# A nanobody against a LytTR-type domain

The edge of a β-strand poses a double chemical problem: its backbone needs hydrogen-bond partners, while the greasy side chains around it need cover from water. This site, on an HTH LytTR-type domain-containing protein from Draconibacterium, set such a strand beside an aromatic helix face. All structures and binding effects described here were inferred by computation, and none was measured.

Target sequence: MQRIIITTARYSELVNTQTIVYCKAEGSYTRLVLENNKQILISRNLSWLENFIESSLFIRPHRSFLVNLGYINRVFVNEGKIGLTKGVDIPVSRYKSKQVLEALHKFCLE

Starting nanobody: QVQLVESGGGSVQAGGSLRLSCAASGSVSSFALMGWFRQAPGKEREGVAALLVGNGNTYYADSVKGRFTVSLDNAKNTVYLQMNSLKPEDTALYYCAALRKTDDVIIVNLDYFYWGQGTQVTVSA

In silico complex, binder last:
């Protein structure tokens, strides 16, 4: 169970990474969306965050999204997207479809 | 460079109270997280209470919730642990610990904490 401290200009939070539903790139910033509907904006890009978390719990299905495997409840193969338990749809790059499915199968067997 | 010095340990009967202090050699604003760990003989070191320096939020182990309170005095660069309703199972060496604020996002990893030398708390039945 990995915990991180996020200290921004407006706020400080101790976050268990398992509670992050997904992260969205917003320019040079990244928005973290938590399971309690709280959102945190950090002044780091998505690629930095992806490497920083160092977790097999997360996948990068699209250049703008990092997603927690535990919150994926549907895969829309023909539409190139995945549905999360919070009702959010995330696009999947056509080059990432195989990796997404492989990661989901591995996560479900473990 | 960073030094944490605990004090306030001692012996007390069950049901009693003690207050531990941890004085930091520098400004506590340089830390992201400060808190207390304990280690009983033959057991692994465990987290007891922690305080997020930036907003004052506190976190407690289930075994101490409602009995222990962690607090911070910024002016004295000191973190406290108020321990009430003490039980024999609270007997341990108590360590002050602090994690530096090195970035906007910080991994909480015990390898990166600064540690005090510990202060003994003994609770007799």
């Amino acid at each position: 169970m990995q915990r991180i401290i996020i200290t921004t200009a407006r706020y400080s939070e101790l976050v268990n990474t398992q509670t992050i539903v997904y992260c969205k790139a917003e320019g040079s910033y990244t928005r973290l969306v938590l399971e309690n509907n709280k959102q945190i904006l950090i002044s780091r890009n998505l690629s930095w965050l992806e490497n920083f978390i160092e977790s097999s719990l997360f996948i990068r299905p699209h250049r703008s999204f990092l997603v927690n495997l535990g919150y994926i409840n549907r895969v829309f193969v023909n539409e190139g997207k995945i549905g999360l338990t919070k009702g959010v749809d995330i696009p999947v790059s056509r080059y990432k479809s195989k990796q997404v499915l492989e990661a989901l199968h591995k996560f479900c067997l473990e | 460079q960073v030094q944490l010095v605990e004090s306030g340990g001692g012996s007390v009967q069950a049901g009693g109270s003690l207050r531990l202090s941890c004085a930091a050699s520098g400004s506590v604003s340089s830390f992201a997280l400060m808190g207390w760990f304990r280690q009983a003989p033959g057991k692994e070191r465990e987290g007891v209470a922690a305080l997020l320096v930036g907003n004052g939020n506190t976190y407690y182990a289930d075994s101490v919730k409602g009995r222990f309170t962690v607090s911070l005095d910024n002016a004295k660069n000191t973190v406290y642990l108020q321990m009430n309703s003490l039980k024999p199972e609270d007997t341990a060496l108590y360590y002050c610990a602090a994690l530096r604020k090195t970035d906007d996002v910080i991994i909480v990893n015990l390898d990166y904490f600064y540690w005090g030398q510990g202060t003994q708390v003994t609770v007799s039945a």

Numbering is sequential along each chain and follows no antibody scheme. Initially, the binder's CDR3 paired its backbone with target Arg3, Ile5 and Thr7, while CDR1 met target Ile5 and CDR2 reached target Ser12 through Leu14. Each variant was built on the best design so far, the incumbent, and compared with it.

## The loops over the target's strands

The first variant combined Leu33Tyr, Tyr59Asp and Ile107Leu, at binder positions that had touched target Ile5, Leu14 and Phe52, respectively. The set was predicted to be deleterious. No reliable binding geometry emerged, and although a charge beside target Leu14 may have been costly, no single swap could be blamed.

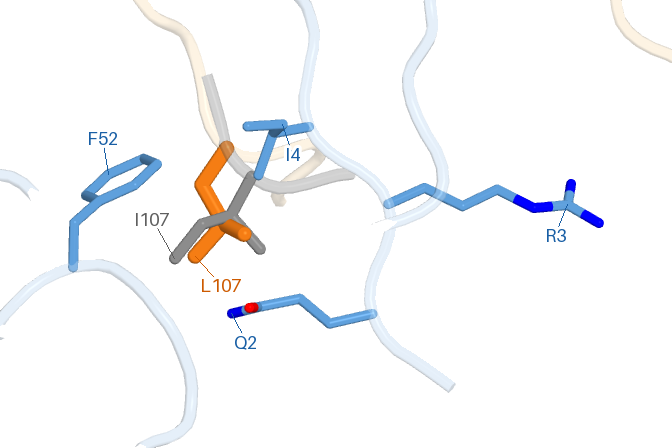
Ile107Leu near target Ile4 and Phe52, with the old side chain gray, the new one orange and target residues blue. These views use one predicted model apiece and draw its polar contacts as dashes; the description keeps to bonds found in a majority of the models.

Leu52Tyr replaced a CDR2 leucine that lay against target Ile5, Ser12 and Glu13. This swap was predicted to be strongly deleterious. The binder could not be placed with confidence, perhaps because a rigid phenol ring did not fit the space that leucine had filled.

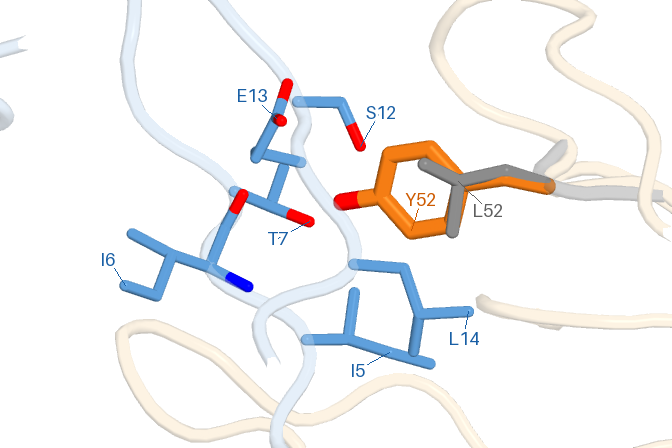
Leu52Tyr laid onto the earlier pose, beside target Ile5, Ser12 and Glu13.

Asn55Asp, Thr102Arg and Phe113Leu came together. Binder Asn55 had hydrogen-bonded to the backbone of target Ser12, and the other two had no lasting target contact. The prediction was strongly deleterious, with the complex unresolved. Aspartate lacks asparagine's side-chain hydrogen-bond donor, which may have mattered, but the other swaps could also have disturbed CDR3.

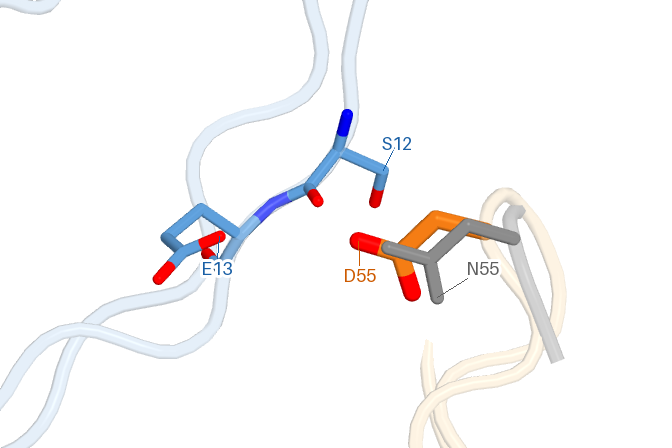
Asn55Asp laid onto the earlier pose, near target Ser12 and Glu13.

## CDR3 between strand and helix

Val108Ala trimmed a binder residue that paired with the backbone of target Arg3 and nestled against Arg3, Ile4 and Ile5. It was predicted to be strongly deleterious, and no dependable pose remained. Since alanine can make the same backbone bonds, valine's nonpolar bulk or its preference for strands probably mattered.

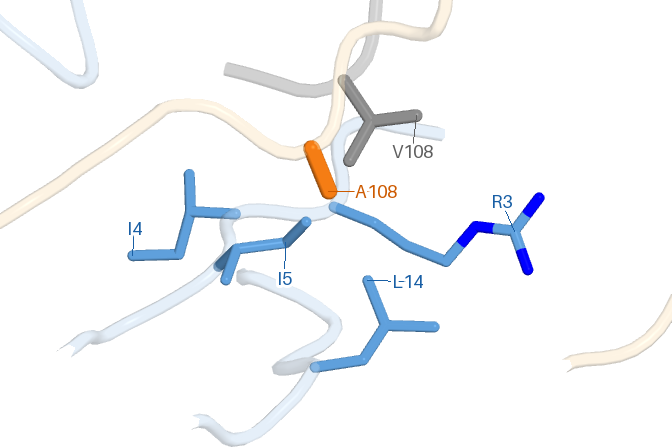
Val108Ala beside target Arg3, Ile4 and Ile5.

The next variant carried Tyr59Trp, Asp104Met and Val105Trp. Binder Tyr59 had covered target Leu14, Asp104 had hydrogen-bonded to target Thr7 and Ser43, and Val105 had sat among target Ile4, Ile6, Ile42, Trp48 and Phe52. Together they were predicted to be strongly deleterious. The new contacts were uncertain; tryptophan may have overfilled the pocket between strands and helix, though that swap was not isolated.

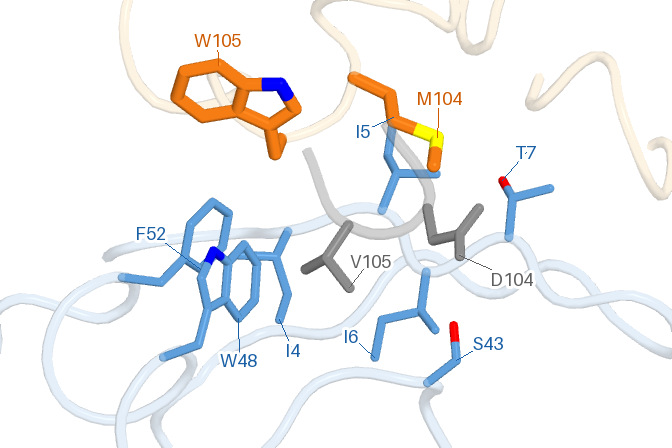
Val105Trp and Asp104Met laid onto the earlier pose, near target Ile6, Ser43, Trp48 and Phe52.

Ile107Lys changed a binder residue resting on target Phe52. The swap was predicted to be strongly beneficial, and this variant became the incumbent. Lysine kept that contact and added a hydrogen bond to the Phe52 backbone. Elsewhere, binder Ile106 gained contact with target Ile5, while Asp104 lost its bond to target Ser43. Lysine probably suited this spot because its methylenes could cover the ring while its amine reached a carbonyl.

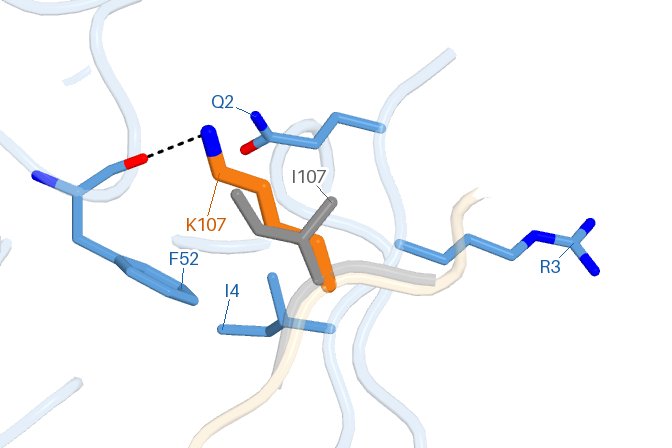
Ile107Lys beside target Ile4 and Phe52.

## Around target Ile5

Leu33Pro altered a CDR1 contact with target Ile5. Against the new incumbent, it was predicted to be strongly deleterious. No trustworthy arrangement was found. Proline has less reach than leucine and no backbone NH, so it may have both uncovered the target and distorted the binder.

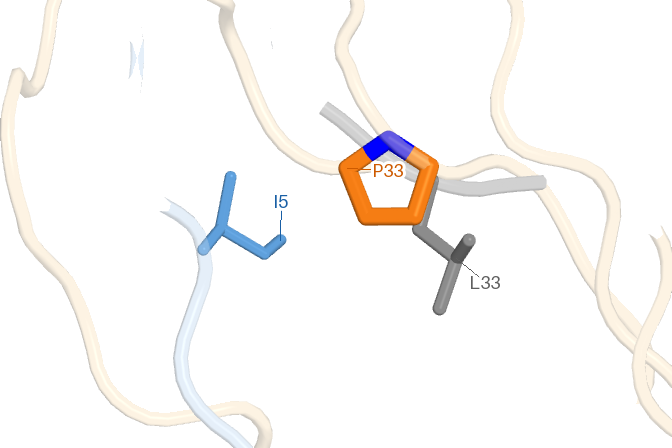
Leu33Pro beside target Ile5.

In Leu99Phe, the original CDR3 leucine had only grazed target Ile5. The computed effect was strongly deleterious, leaving the binding mode undefined. So faint a contact did not explain the result, although the ring might have crowded neighbouring binder loops.

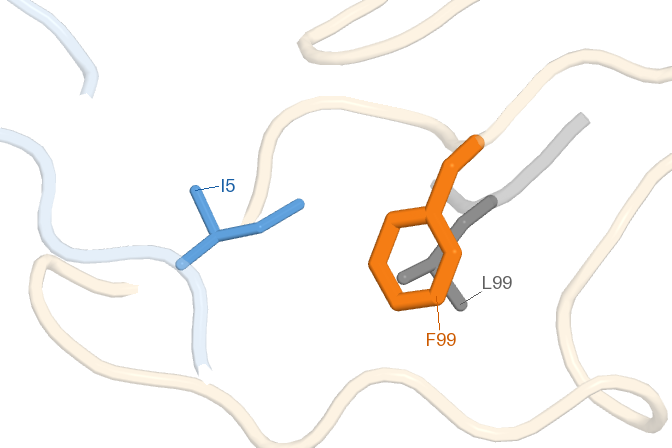
Leu99Phe beside target Ile5.

Leu52Asn, Leu99Met and Val108Glu all bordered target Ile5. Binder Leu52 had also touched target Ser12 through Leu14, Leu99 had been marginal, and Val108 had met target Arg3 and Ile4. This combination was predicted to be strongly deleterious and gave no settled complex. Burying an amide and a carboxylate on a nonpolar patch was a plausible cost.

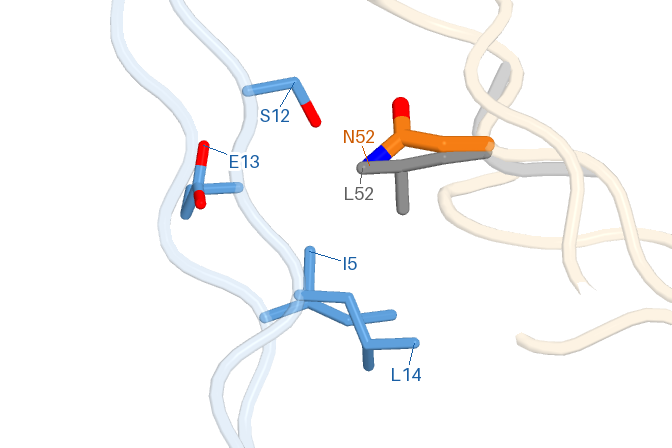
Leu52Asn laid onto the earlier pose, among target Ile5, Ser12, Glu13 and Leu14.

Another variant changed the same two leucines, through Leu52Phe and Leu99Pro, and added Ile106Asn, where isoleucine had both paired with and leaned on target Ile5. The outcome was predicted to be strongly deleterious. With no credible pose to inspect, crowding, a kinked CDR3 and lost nonpolar cover all remained possible causes.

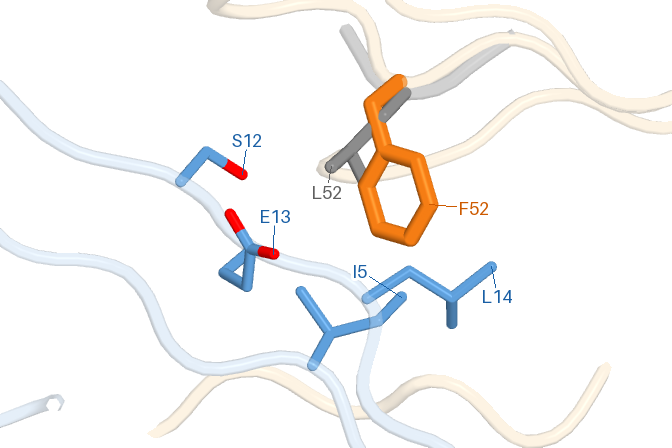
Leu52Phe laid onto the earlier pose, among target Ile5, Ser12, Glu13 and Leu14.

## The target's turn and aromatic pocket

Gly54Phe, Lys101Leu and Val105Ile were tried together. Binder Gly54 had brushed target Ser12, Lys101 had lain against target Thr7, and Val105 had contacted target Ile6, Ile42, Trp48 and Phe52. The variant was predicted to be beneficial, and all three swaps passed into the incumbent. Phe54 now spread across target Ala9, Arg10, Tyr11 and Ser12, while the other two positions kept their partners. Covering that turn was a plausible source of the gain, though this variant could not apportion credit.

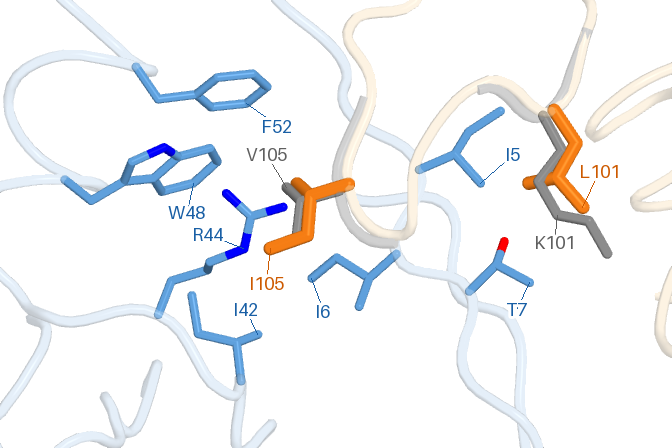
Val105Ile and Lys101Leu with target Ile6, Thr7, Ile42, Trp48 and Phe52.

Phe54Ala, Ile106Gln and Asn109Arg then replaced the ring over that turn, the isoleucine on target Ile5 and an asparagine without a steady partner. Their joint effect was predicted to be strongly deleterious. The binder's position became uncertain, possibly because nonpolar cover was withdrawn from both turn and strand.

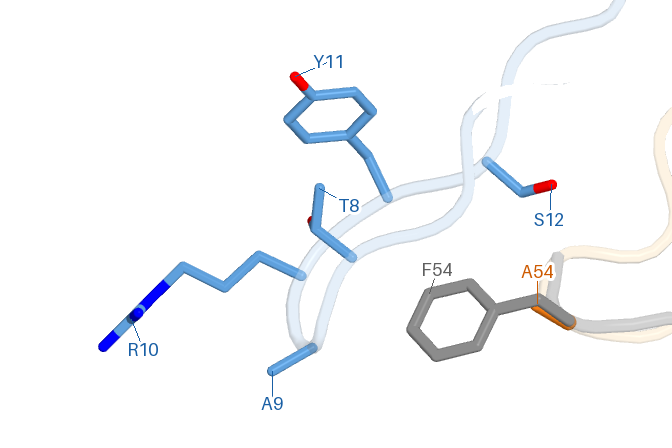
Phe54Ala laid onto the earlier pose, near target Ala9, Arg10, Tyr11 and Ser12.

Ile105Val restored the original binder residue in the pocket of target Ile6, Ile42, Trp48 and Phe52. It was predicted to be neutral, and the incumbent kept isoleucine. Valine reached the same partners, suggesting that the earlier gain had come from Gly54Phe, Lys101Leu or both.

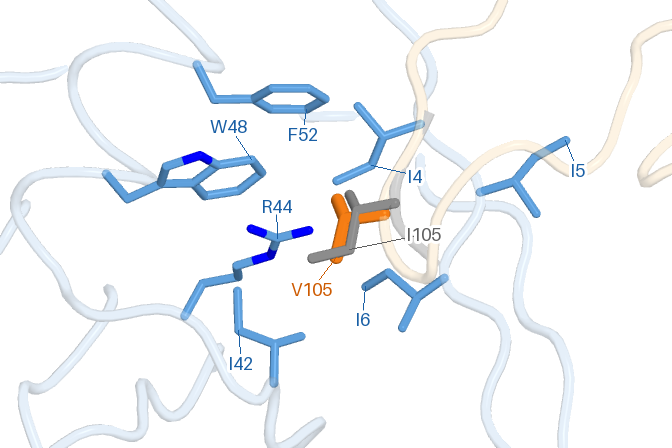
Ile105Val among target Ile6, Ile42, Trp48 and Phe52.

## The face formed by target Ile5 and Ser12

Asn57Ala shortened a CDR2 residue in glancing contact with target Ser12. The prediction was neutral, so the incumbent stood. Alanine made no persistent contact, implying that the amide had contributed little.

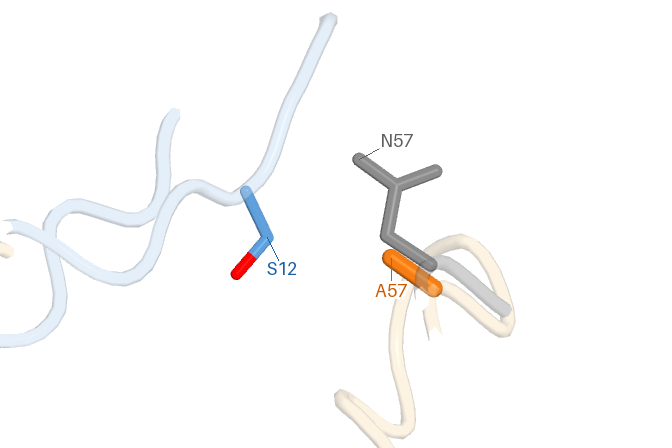
Asn57Ala near target Ser12.

Leu33Asn, Leu99Ile and Val108Thr changed, respectively, a firm contact with target Ile5, a faint one, and the valine along target Arg3 through Ile5. The trio was predicted to be strongly deleterious, and its interface could not be assigned. Threonine keeps valine's shape but adds a hydroxyl, so extra polarity there or at binder position 33 may have been responsible.

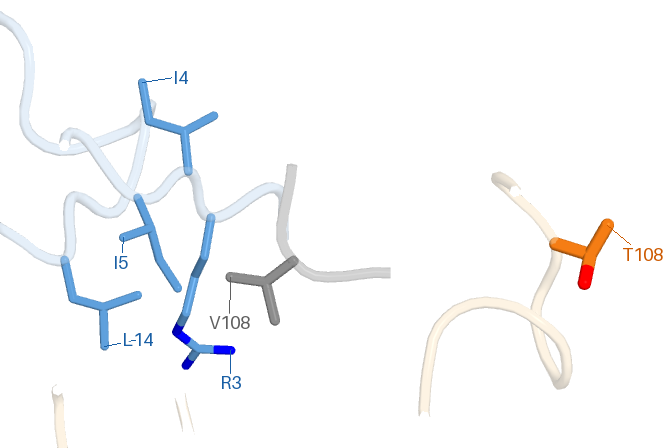
Val108Thr laid onto the earlier pose, beside target Arg3, Ile4 and Ile5.

Leu52Ile moved the branch point of the binder side chain touching target Ile5, Ser12, Glu13 and Leu14. This swap was predicted to be deleterious. Isoleucine retained target Ile5 and Ser12 but lost Glu13 and Leu14, suggesting that shape mattered here even at equal size.

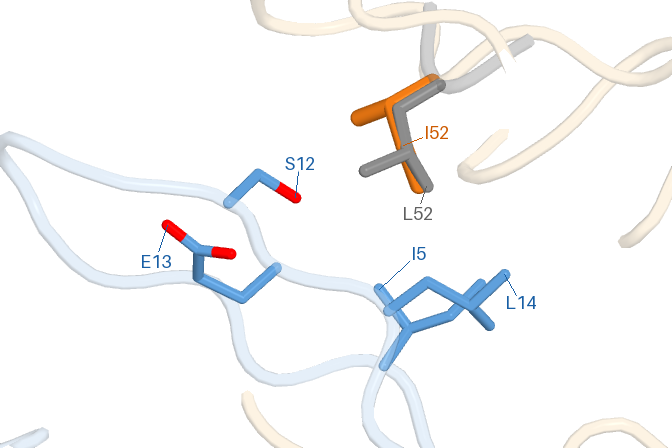
Leu52Ile among target Ile5, Ser12, Glu13 and Leu14.

## The whole interface

The best design carried Gly54Phe, Lys101Leu, Val105Ile and Ile107Lys. Together these were predicted to be strongly beneficial relative to the start, and the interface was modelled with confidence.

Final nanobody: QVQLVESGGGSVQAGGSLRLSCAASGSVSSFALMGWFRQAPGKEREGVAALLVFNGNTYYADSVKGRFTVSLDNAKNTVYLQMNSLKPEDTALYYCAALRLTDDIIKVNLDYFYWGQGTQVTVSA

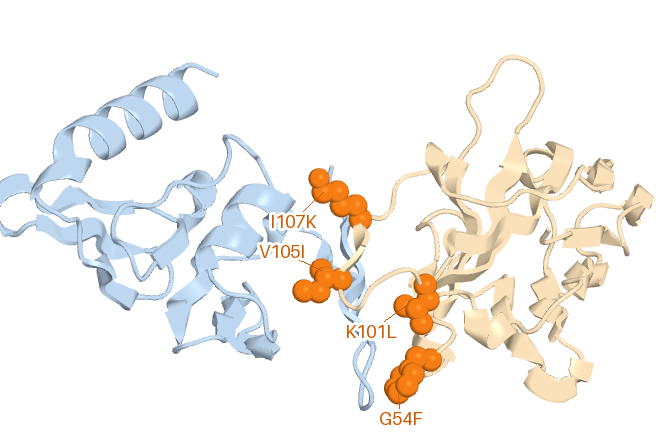
The final complex, with the target pale blue, the binder pale orange and side chains that differ from the start as orange spheres.

The predictions favored a CDR3 that paired with the target's strand through the backbones of binder Asp104, Ile106 and Val108, with Asp103 and Asp104 forming salt bridges to target Arg44. Valine or isoleucine at binder position 105 suited the aromatic pocket, and lysine at 107, bonding to the backbone of target Phe52, gave the clearest single gain. Target Ile5 was best served by binder leucines at 33, 52 and 99 and valine at 108. Binder Phe54 and Leu101 were favored as a pair, while Asn55 and Tyr59 kept their contacts with target Ser12 and Leu14.

The single swaps to avoid in the binder were tyrosine or isoleucine at 52, proline at 33, phenylalanine at 99 and alanine at 108. Combined swaps also argued, less firmly, against tryptophan at 105 and against polar side chains around target Ile5.